# A nanobody against an Alteromonadales orphan protein

Our target is an orphan protein from Alteromonadales: METTEITKAQLLALLTSWKLGEIDAEALQNWMVTHYDPPEVKIGTGEAEWTQEAMNIVMNEYEIAKIAKFRLDNAQYAIDFVNCIESNFNQTKHLFIQDGFSD

Our starting binder is a nanobody, numbered sequentially along its chain: EVQLVESGGGVVQPGRSLRLSCAASGFKIRYYIMHWVRQAPGKGLEWIGNIRASGIINYNPSLKSLVTISRDDSTNTLYLQMNSLRAEDTAIYYCARLRIKKPESNYWGKGTLVTVSS

Predicted starting complex, target first:
Amino acid sequence: METTEITKAQLLALLTSWKLGEIDAEALQNWMVTHYDPPEVKIGTGEAEWTQEAMNIVMNEYEIAKIAKFRLDNAQYAIDFVNCIESNFNQTKHLFIQDGFSD
Amino acid sequence: EVQLVESGGGVVQPGRSLRLSCAASGFKIRYYIMHWVRQAPGKGLEWIGNIRASGIINYNPSLKSLVTISRDDSTNTLYLQMNSLRAEDTAIYYCARLRIKKPESNYWGKGTLVTVSS
């Protein structure tokens, strides 16, 4: 079956599994690479614009970054960004981008 | 159908500036990492830089002082501003949507020729 959309709940479940050590960084990245393909795979349908933007940024960043740069101890920054509200979108984005990955 | 169309190339004198455009269709450029790449006559591909979905821009360190990448999400257009052009900047300039881990989803424009000559 082809996946036609990714929900906020699905993305949060995946990120939570990585945070808890239930999947490794390679599995996280493989999932992102497989499923991040808008507009063919719809991302966050029905969510507010800032939530959809956050989901797109999180998924794209994990698919393009080197696995060695993934910081498990900062996985919560990705979760917080996906859970953002309009007023904290820029702050949660900044924290994710700056601190979610090592140099 | 994904398409990338570069424009703005031509013949320019050394020291002048030029802005190239890349019009995208079939996807929103704001959602993908987008690249500028060039190929001088008889040479290999040289990466100029990229812009990520987040808006972060990365440059080839050797070209960083000469180029500026920008993106207009409302017109779905990628730009390359080039300043203080030199003869060695003569090349075909390409925009591209590249995915290293999913190369079957790579798309290249046809390129636009920039010739820097006196």

None of these binders has been made or tested, so every structure and binding effect here is a prediction.

## The loops facing target D37 and E61

We begin in the binder's CDR3 with R97->Y, replacing an arginine that only grazes target D37. In this variant, predicted recognition of the target is far poorer. No reliable pose emerges, so contacts cannot tell us why. The starting design remains the current lead.

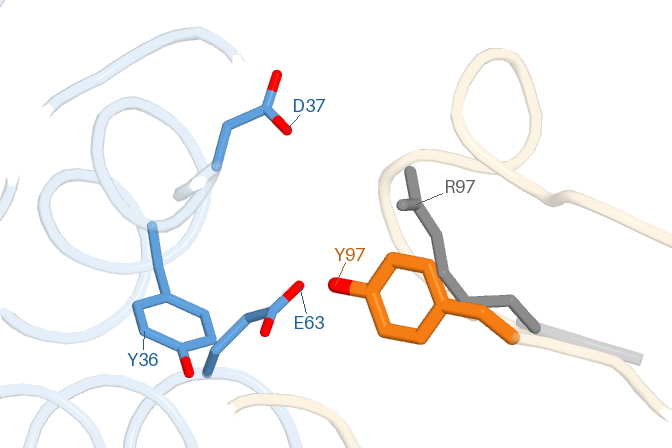
R97->Y, with the old side chain in gray, the new one in orange, and target Y36, D37 and E63 in blue. Each close-up shows one of several predicted models, with close polar atoms joined by dashes; only those that persist from model to model count as bonds in the text.

Next comes Y32->L in CDR1. The tyrosine hydrogen-bonds to target D37 and the backbone of P38, and rests against that proline. Compared with the current lead, the substitution is predicted to reduce affinity. Leucine leans on target Y36 instead, which probably does not repay the lost hydrogen bonds.

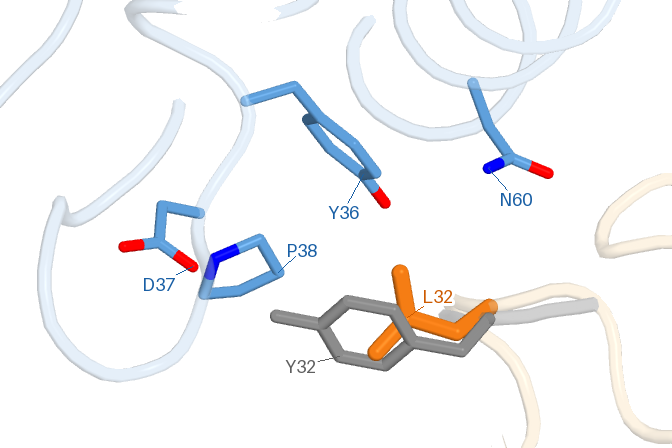
Y32->L beside target Y36, D37, P38 and N60.

Now take R52->Y in CDR2, where arginine forms a salt bridge with target E61 and lies against I64. The computed outcome is a strongly destabilized complex. The binder has no convincing placement, plausibly because neutral tyrosine cannot replace the charge pairing.

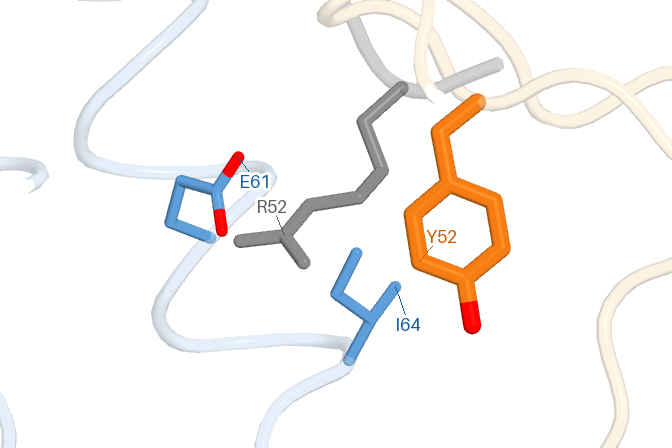
R52->Y beside target E61 and I64.

The next step combines Y31->L, R52->E and K101->H. Binder Y31 contacts target P38 and N56, with a backbone hydrogen bond to Y36. Binder R52 pairs with target E61, while K101 hydrogen-bonds to target Q29 and touches V33. The model suggests that affinity ends up much lower, with no dependable pose. Repulsion between the new glutamate and target E61 is one suspect, but we cannot separate the substitutions.

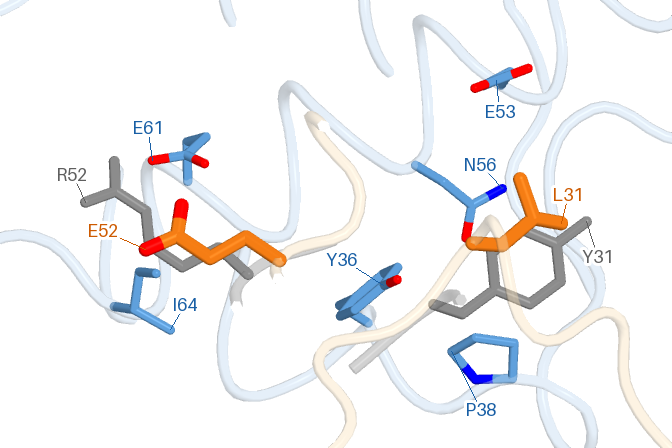
Y31->L and R52->E with target Y36, P38, N56, E61 and I64.

What about S54->H? This CDR2 serine hydrogen-bonds to target E61, makes a backbone hydrogen bond to K93, and touches I97. In the histidine variant, modelled recognition is far poorer. The pose is uncertain, and a ring may simply be too large here.

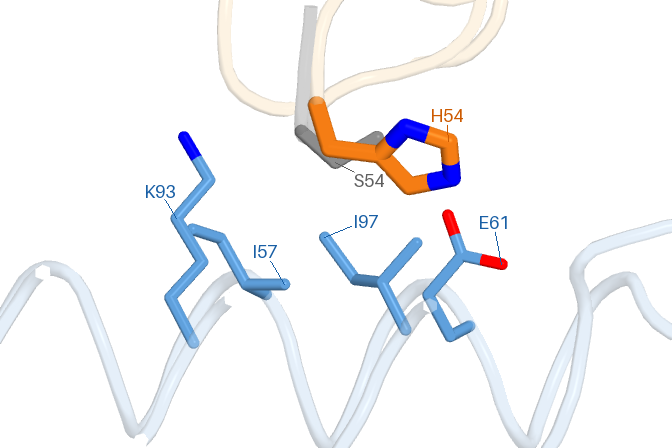
S54->H among target I57, E61, K93 and I97.

## Around the target loop from Y36 to P39

Still working from the starting design, we combine Y31->F, Y32->S and R97->Y. Recall that binder Y31 meets target Y36, P38 and N56, binder Y32 bonds to target D37 and P38, and binder R97 skims target D37. Together, these substitutions are predicted to enhance affinity greatly, and the variant becomes the current lead.

Look at the rearrangement. The new Y97 hydrogen-bonds to target D37 and covers P38 and P39, whose proline rings make good partners for an aromatic face. F31 keeps the old contacts and adds target Q52 and E53. Binder V2 and F27 reach target P39, and R30 pairs with target E49, although I33 leaves target I64 and S54 loses its bond to target E61. Why does Y97 fare so differently now? Perhaps shrinking residue 32 makes room for it, though this step isolates no single substitution.

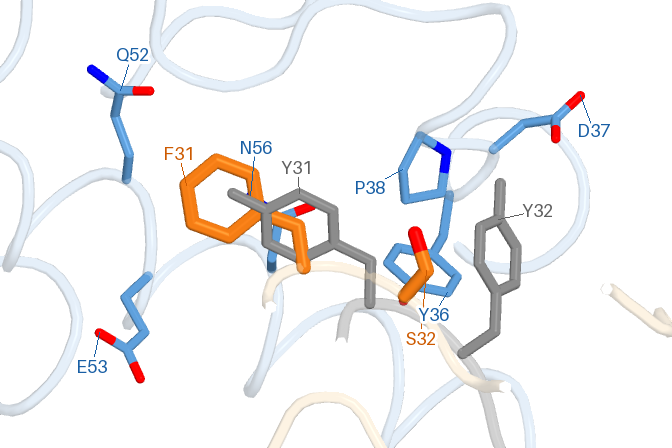
Y31->F and Y32->S with target Y36, D37, P38, Q52, E53 and N56.

From there we try F27->I, S32->T and Y97->H. F27 rests on target P39, S32 brushes target Y36 and P38, and Y97 holds target D37 and both prolines. The predicted outcome is a much less stable complex. I27 and T32 behave like their predecessors, but H97 makes no lasting contact, and binder I33 loses a backbone hydrogen bond to target Y36. Those losses apparently outweigh new links from S54 to target E61 and from K102 to target D37.

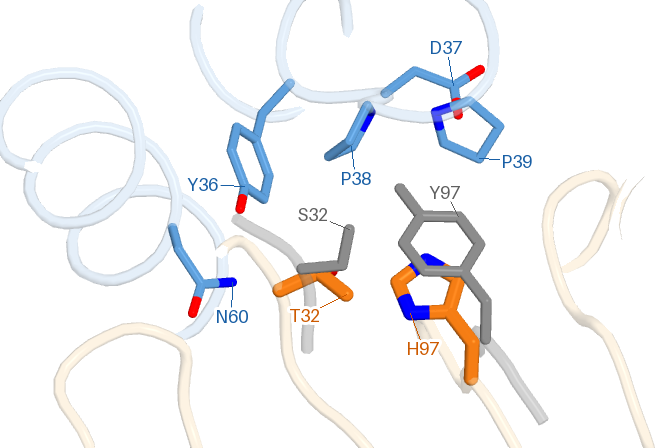
Y97->H and S32->T with target Y36, D37, P38, P39 and N60.

Consider I33->A, at the CDR1 residue making that backbone bond to target Y36. The model suggests that this leaves affinity lower than before. Alanine only grazes target Y36 and N60, so the larger side chain may help position the backbone for bonding.

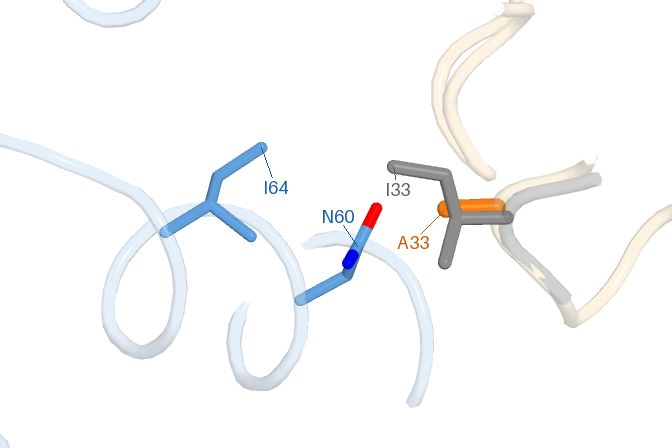
I33->A near target N60 and I64.

## The CDR2 flank, CDR1 and CDR3

N58->D changes a CDR2 residue with no persistent target contact. In this variant, predicted recognition is better, so we carry D58 forward in the current lead. The aspartate makes no lasting contact either, and binder V2 slips off target P39. The contacts do not explain this gain.

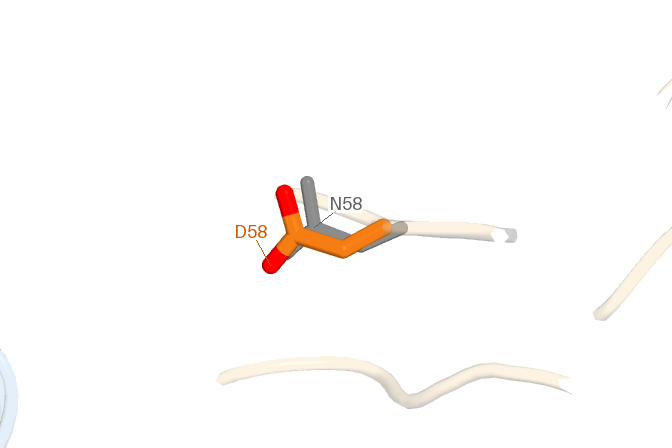
N58->D, with no target residue close enough to draw.

Now we combine S32->V, I33->V and K101->P. S32 sits lightly by target Y36 and P38, I33 bonds to target Y36, and K101 meets target Q29 and V33. Against the current lead, this set is predicted to reduce affinity sharply. No trustworthy pose results. Crowding at position 32 or a proline distorting CDR3 could each contribute.

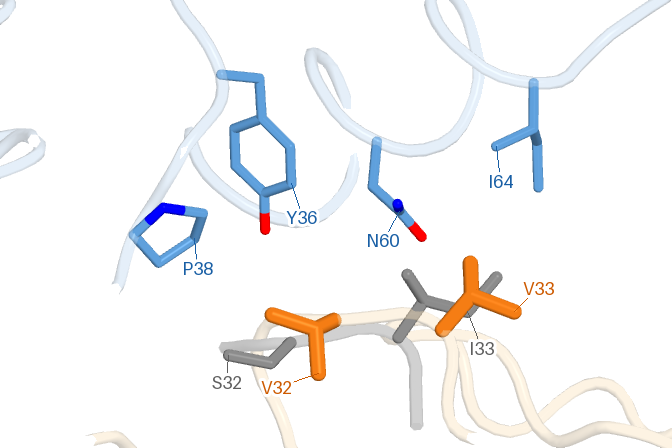
I33->V and S32->V with target Y36, P38, N60 and I64.

F31->N replaces the ring lying against target P38, Q52, E53 and N56. The computed outcome is a greatly weakened complex. Asparagine keeps the backbone bond to target Y36 but packs only against N56. Hydrogen bonds from binder I33 to target Y36 and from S105 to target D37 also vanish. A broad ring probably spans the target's loop and helix as a small amide cannot.

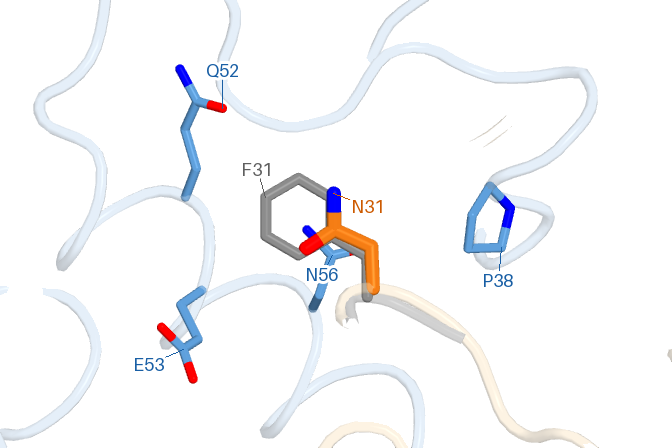
F31->N beside target P38, Q52, E53 and N56.

Our next step joins I33->L, Y97->R and K101->L. The original residues engage, respectively, target Y36, the stretch from D37 to P39, and Q29 with V33. The model suggests that affinity falls far below that of the current lead. R97 forms a salt bridge with target D37, as does binder K102, and also bonds to the target's P38 backbone. But the tyrosine's packing is gone, as are the bonds from positions 33 and 101, and binder F31, I56 and Y107 lose packing too. Extra charge pairing seems a poor exchange for that fit.

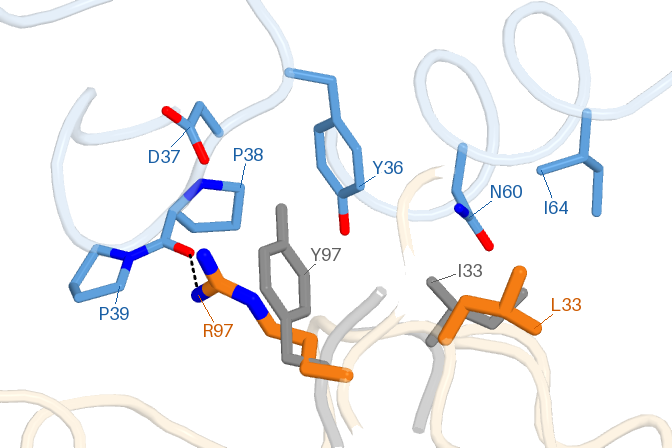
Y97->R and I33->L with target Y36, D37, P38, P39, N60 and I64.

Then come K28->T, F31->Y and I33->L, all in CDR1. K28 just reaches target E49, F31 spans target P38 and the nearby helix, and I33 bonds to target Y36. In this variant, modelled recognition is poorer. The backbone bonds to target Y36 survive, but T28 has no steady partner, Y31 misses target P38, and binder R99 stops packing against target E63. The looser packing may account for the decline, though we cannot assign it to one substitution.

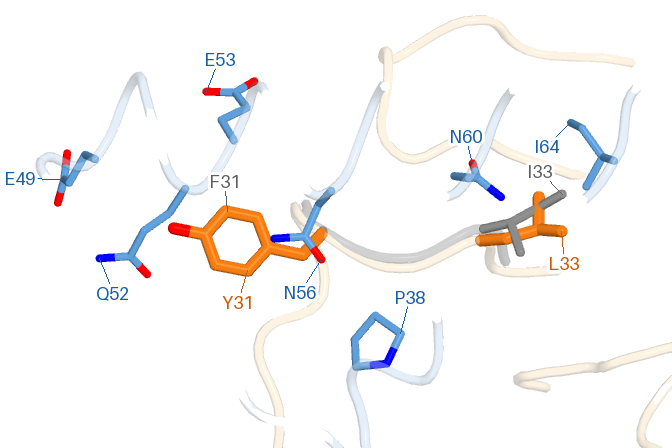
F31->Y and I33->L with target P38, Q52, E53, N56, N60 and I64.

## Binder positions 54, 32 and 33

We return to CDR2 for S54->F. In the current lead, this serine nestles against target I57 and has a backbone hydrogen bond to K93. The substitution is predicted to reduce affinity severely. As with histidine, no clear pose appears, which suggests too little room for a ring.

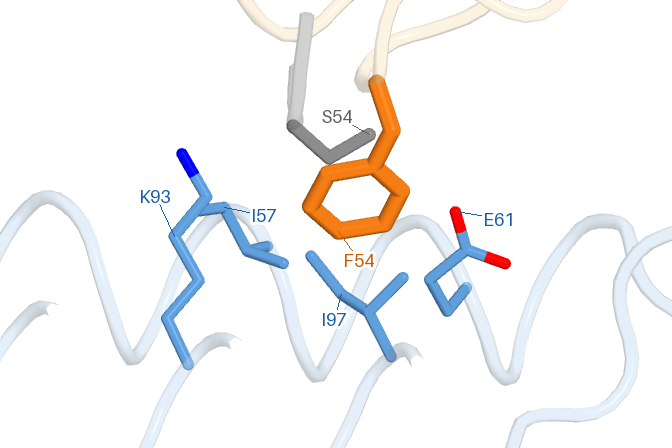
S54->F among target I57, E61, K93 and I97.

S32->Q lengthens a side chain that hardly meets target Y36 and P38. The predicted outcome is a heavily destabilized complex. Without a reliable pose we can only guess, but glutamine may intrude on space that binder Y97 needs.

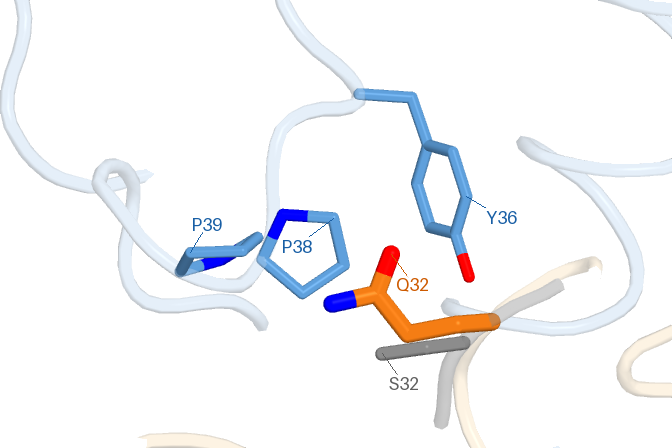
S32->Q near target Y36, P38 and P39.

I33->A comes up again, now with D58 present, and the isoleucine still has its backbone bond to target Y36. The model suggests that affinity is again lowered. Alanine merely skims target Y36 and N60, consistent with isoleucine supporting the local backbone.

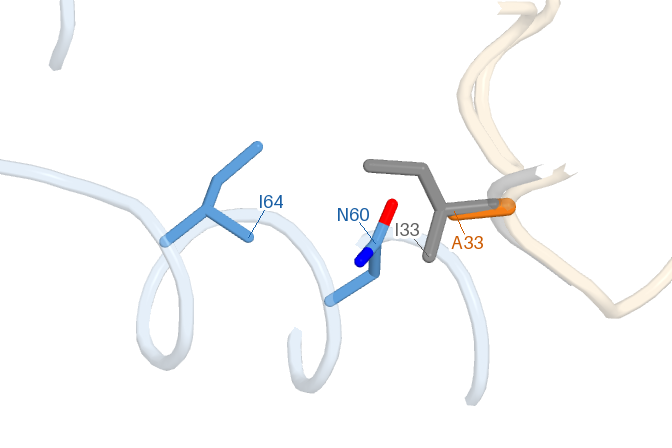
I33->A beside target N60 and I64.

With S32->G, we remove the side chain from the residue brushing target Y36 and P38. In this variant, predicted recognition is much poorer. Glycine grazes target Y36 and N60, while binder I33 loses its bond to Y36, and binder Y97 lets go of target D37 and P38. So smallness is not enough. Serine probably organizes its neighbours in a way that flexible glycine cannot.

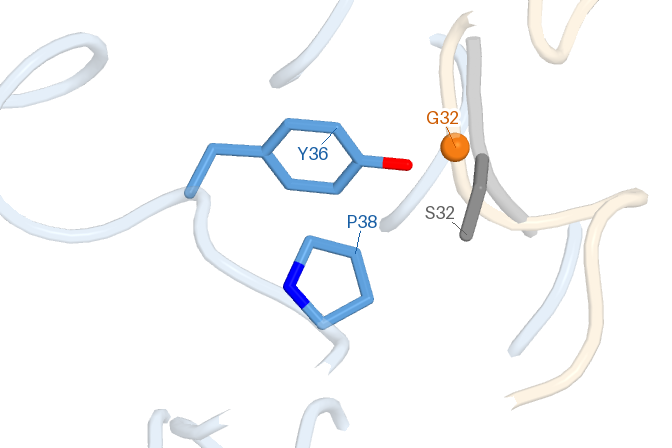
S32->G near target Y36 and P38.

## CDR1 and CDR3 together

Here we combine F31->Y, I33->L and Y97->R. F31 lies across target P38, Q52, E53 and N56, I33 bonds to target Y36, and Y97 engages target D37 through P39. Compared with the current lead, the combination is predicted to reduce affinity greatly. R97 and binder K102 pair with target D37, but Y31 lacks target P38 and Q52, L33 loses the backbone bond, and Y107 leaves target P39. Again, salt bridges seem unable to make up for uncovering the prolines.

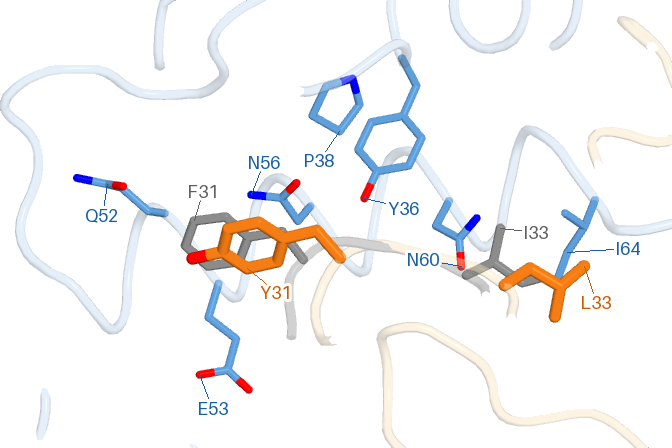
F31->Y and I33->L with target Y36, P38, Q52, E53, N56 and I64.

Now take F31->I, R99->Y and K101->W. F31 bridges the target's loop and helix, and K101 meets target Q29 and V33. R99 forms salt bridges with target D37 and E63 and hydrogen-bonds to the backbone of V33 and Y36. The computed outcome is a far less stable complex. No credible pose remains. Stripping positive charge from this acidic patch is a plausible cause, as are the changes in shape.

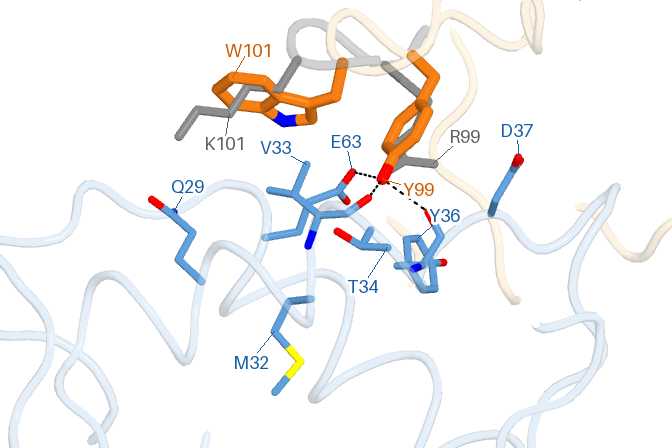
R99->Y and K101->W with target Q29, V33, Y36, D37 and E63.

## What this target wants

The best design carries Y31->F, Y32->S, N58->D and R97->Y. Its interface is modelled with confidence, and it is predicted to bind far better than the starting nanobody.

Here is its sequence: EVQLVESGGGVVQPGRSLRLSCAASGFKIRFSIMHWVRQAPGKGLEWIGNIRASGIIDYNPSLKSLVTISRDDSTNTLYLQMNSLRAEDTAIYYCAYLRIKKPESNYWGKGTLVTVSS

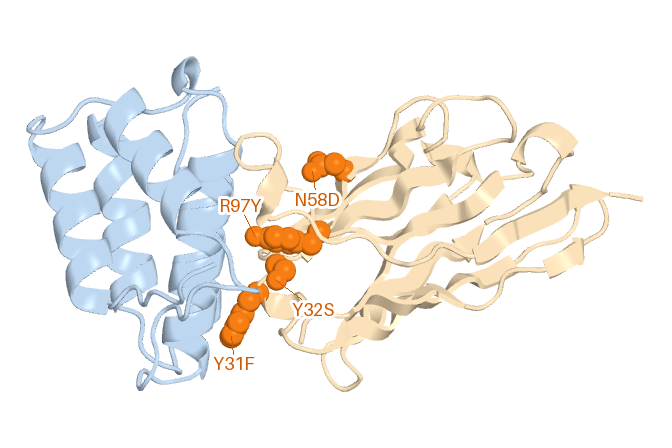
The whole final complex, with the target in pale blue, the binder in pale orange, and side chains that differ from the start as orange spheres.

The predictions favor aromatic cover over target P38 and P39, supplied by binder F27, F31, Y97 and Y107. They favor tyrosine at 97 only in company, here with phenylalanine at 31 and serine at 32. Isoleucine is preferred at 33, where it seems to support a backbone bond to target Y36.

Around that core, they favor keeping the binder's positive side chains: R30 for target E49, R52 for target E61, R99 for target D37 and E63, and K101 for target Q29. Of these, only R52 is ever changed alone. They also favor a small serine at 54 and, for reasons the contacts leave open, aspartate at 58.

They argue against rings at 54, against either glycine or larger side chains in place of S32, and against trading aromatic packing on the prolines for more salt bridges to target D37.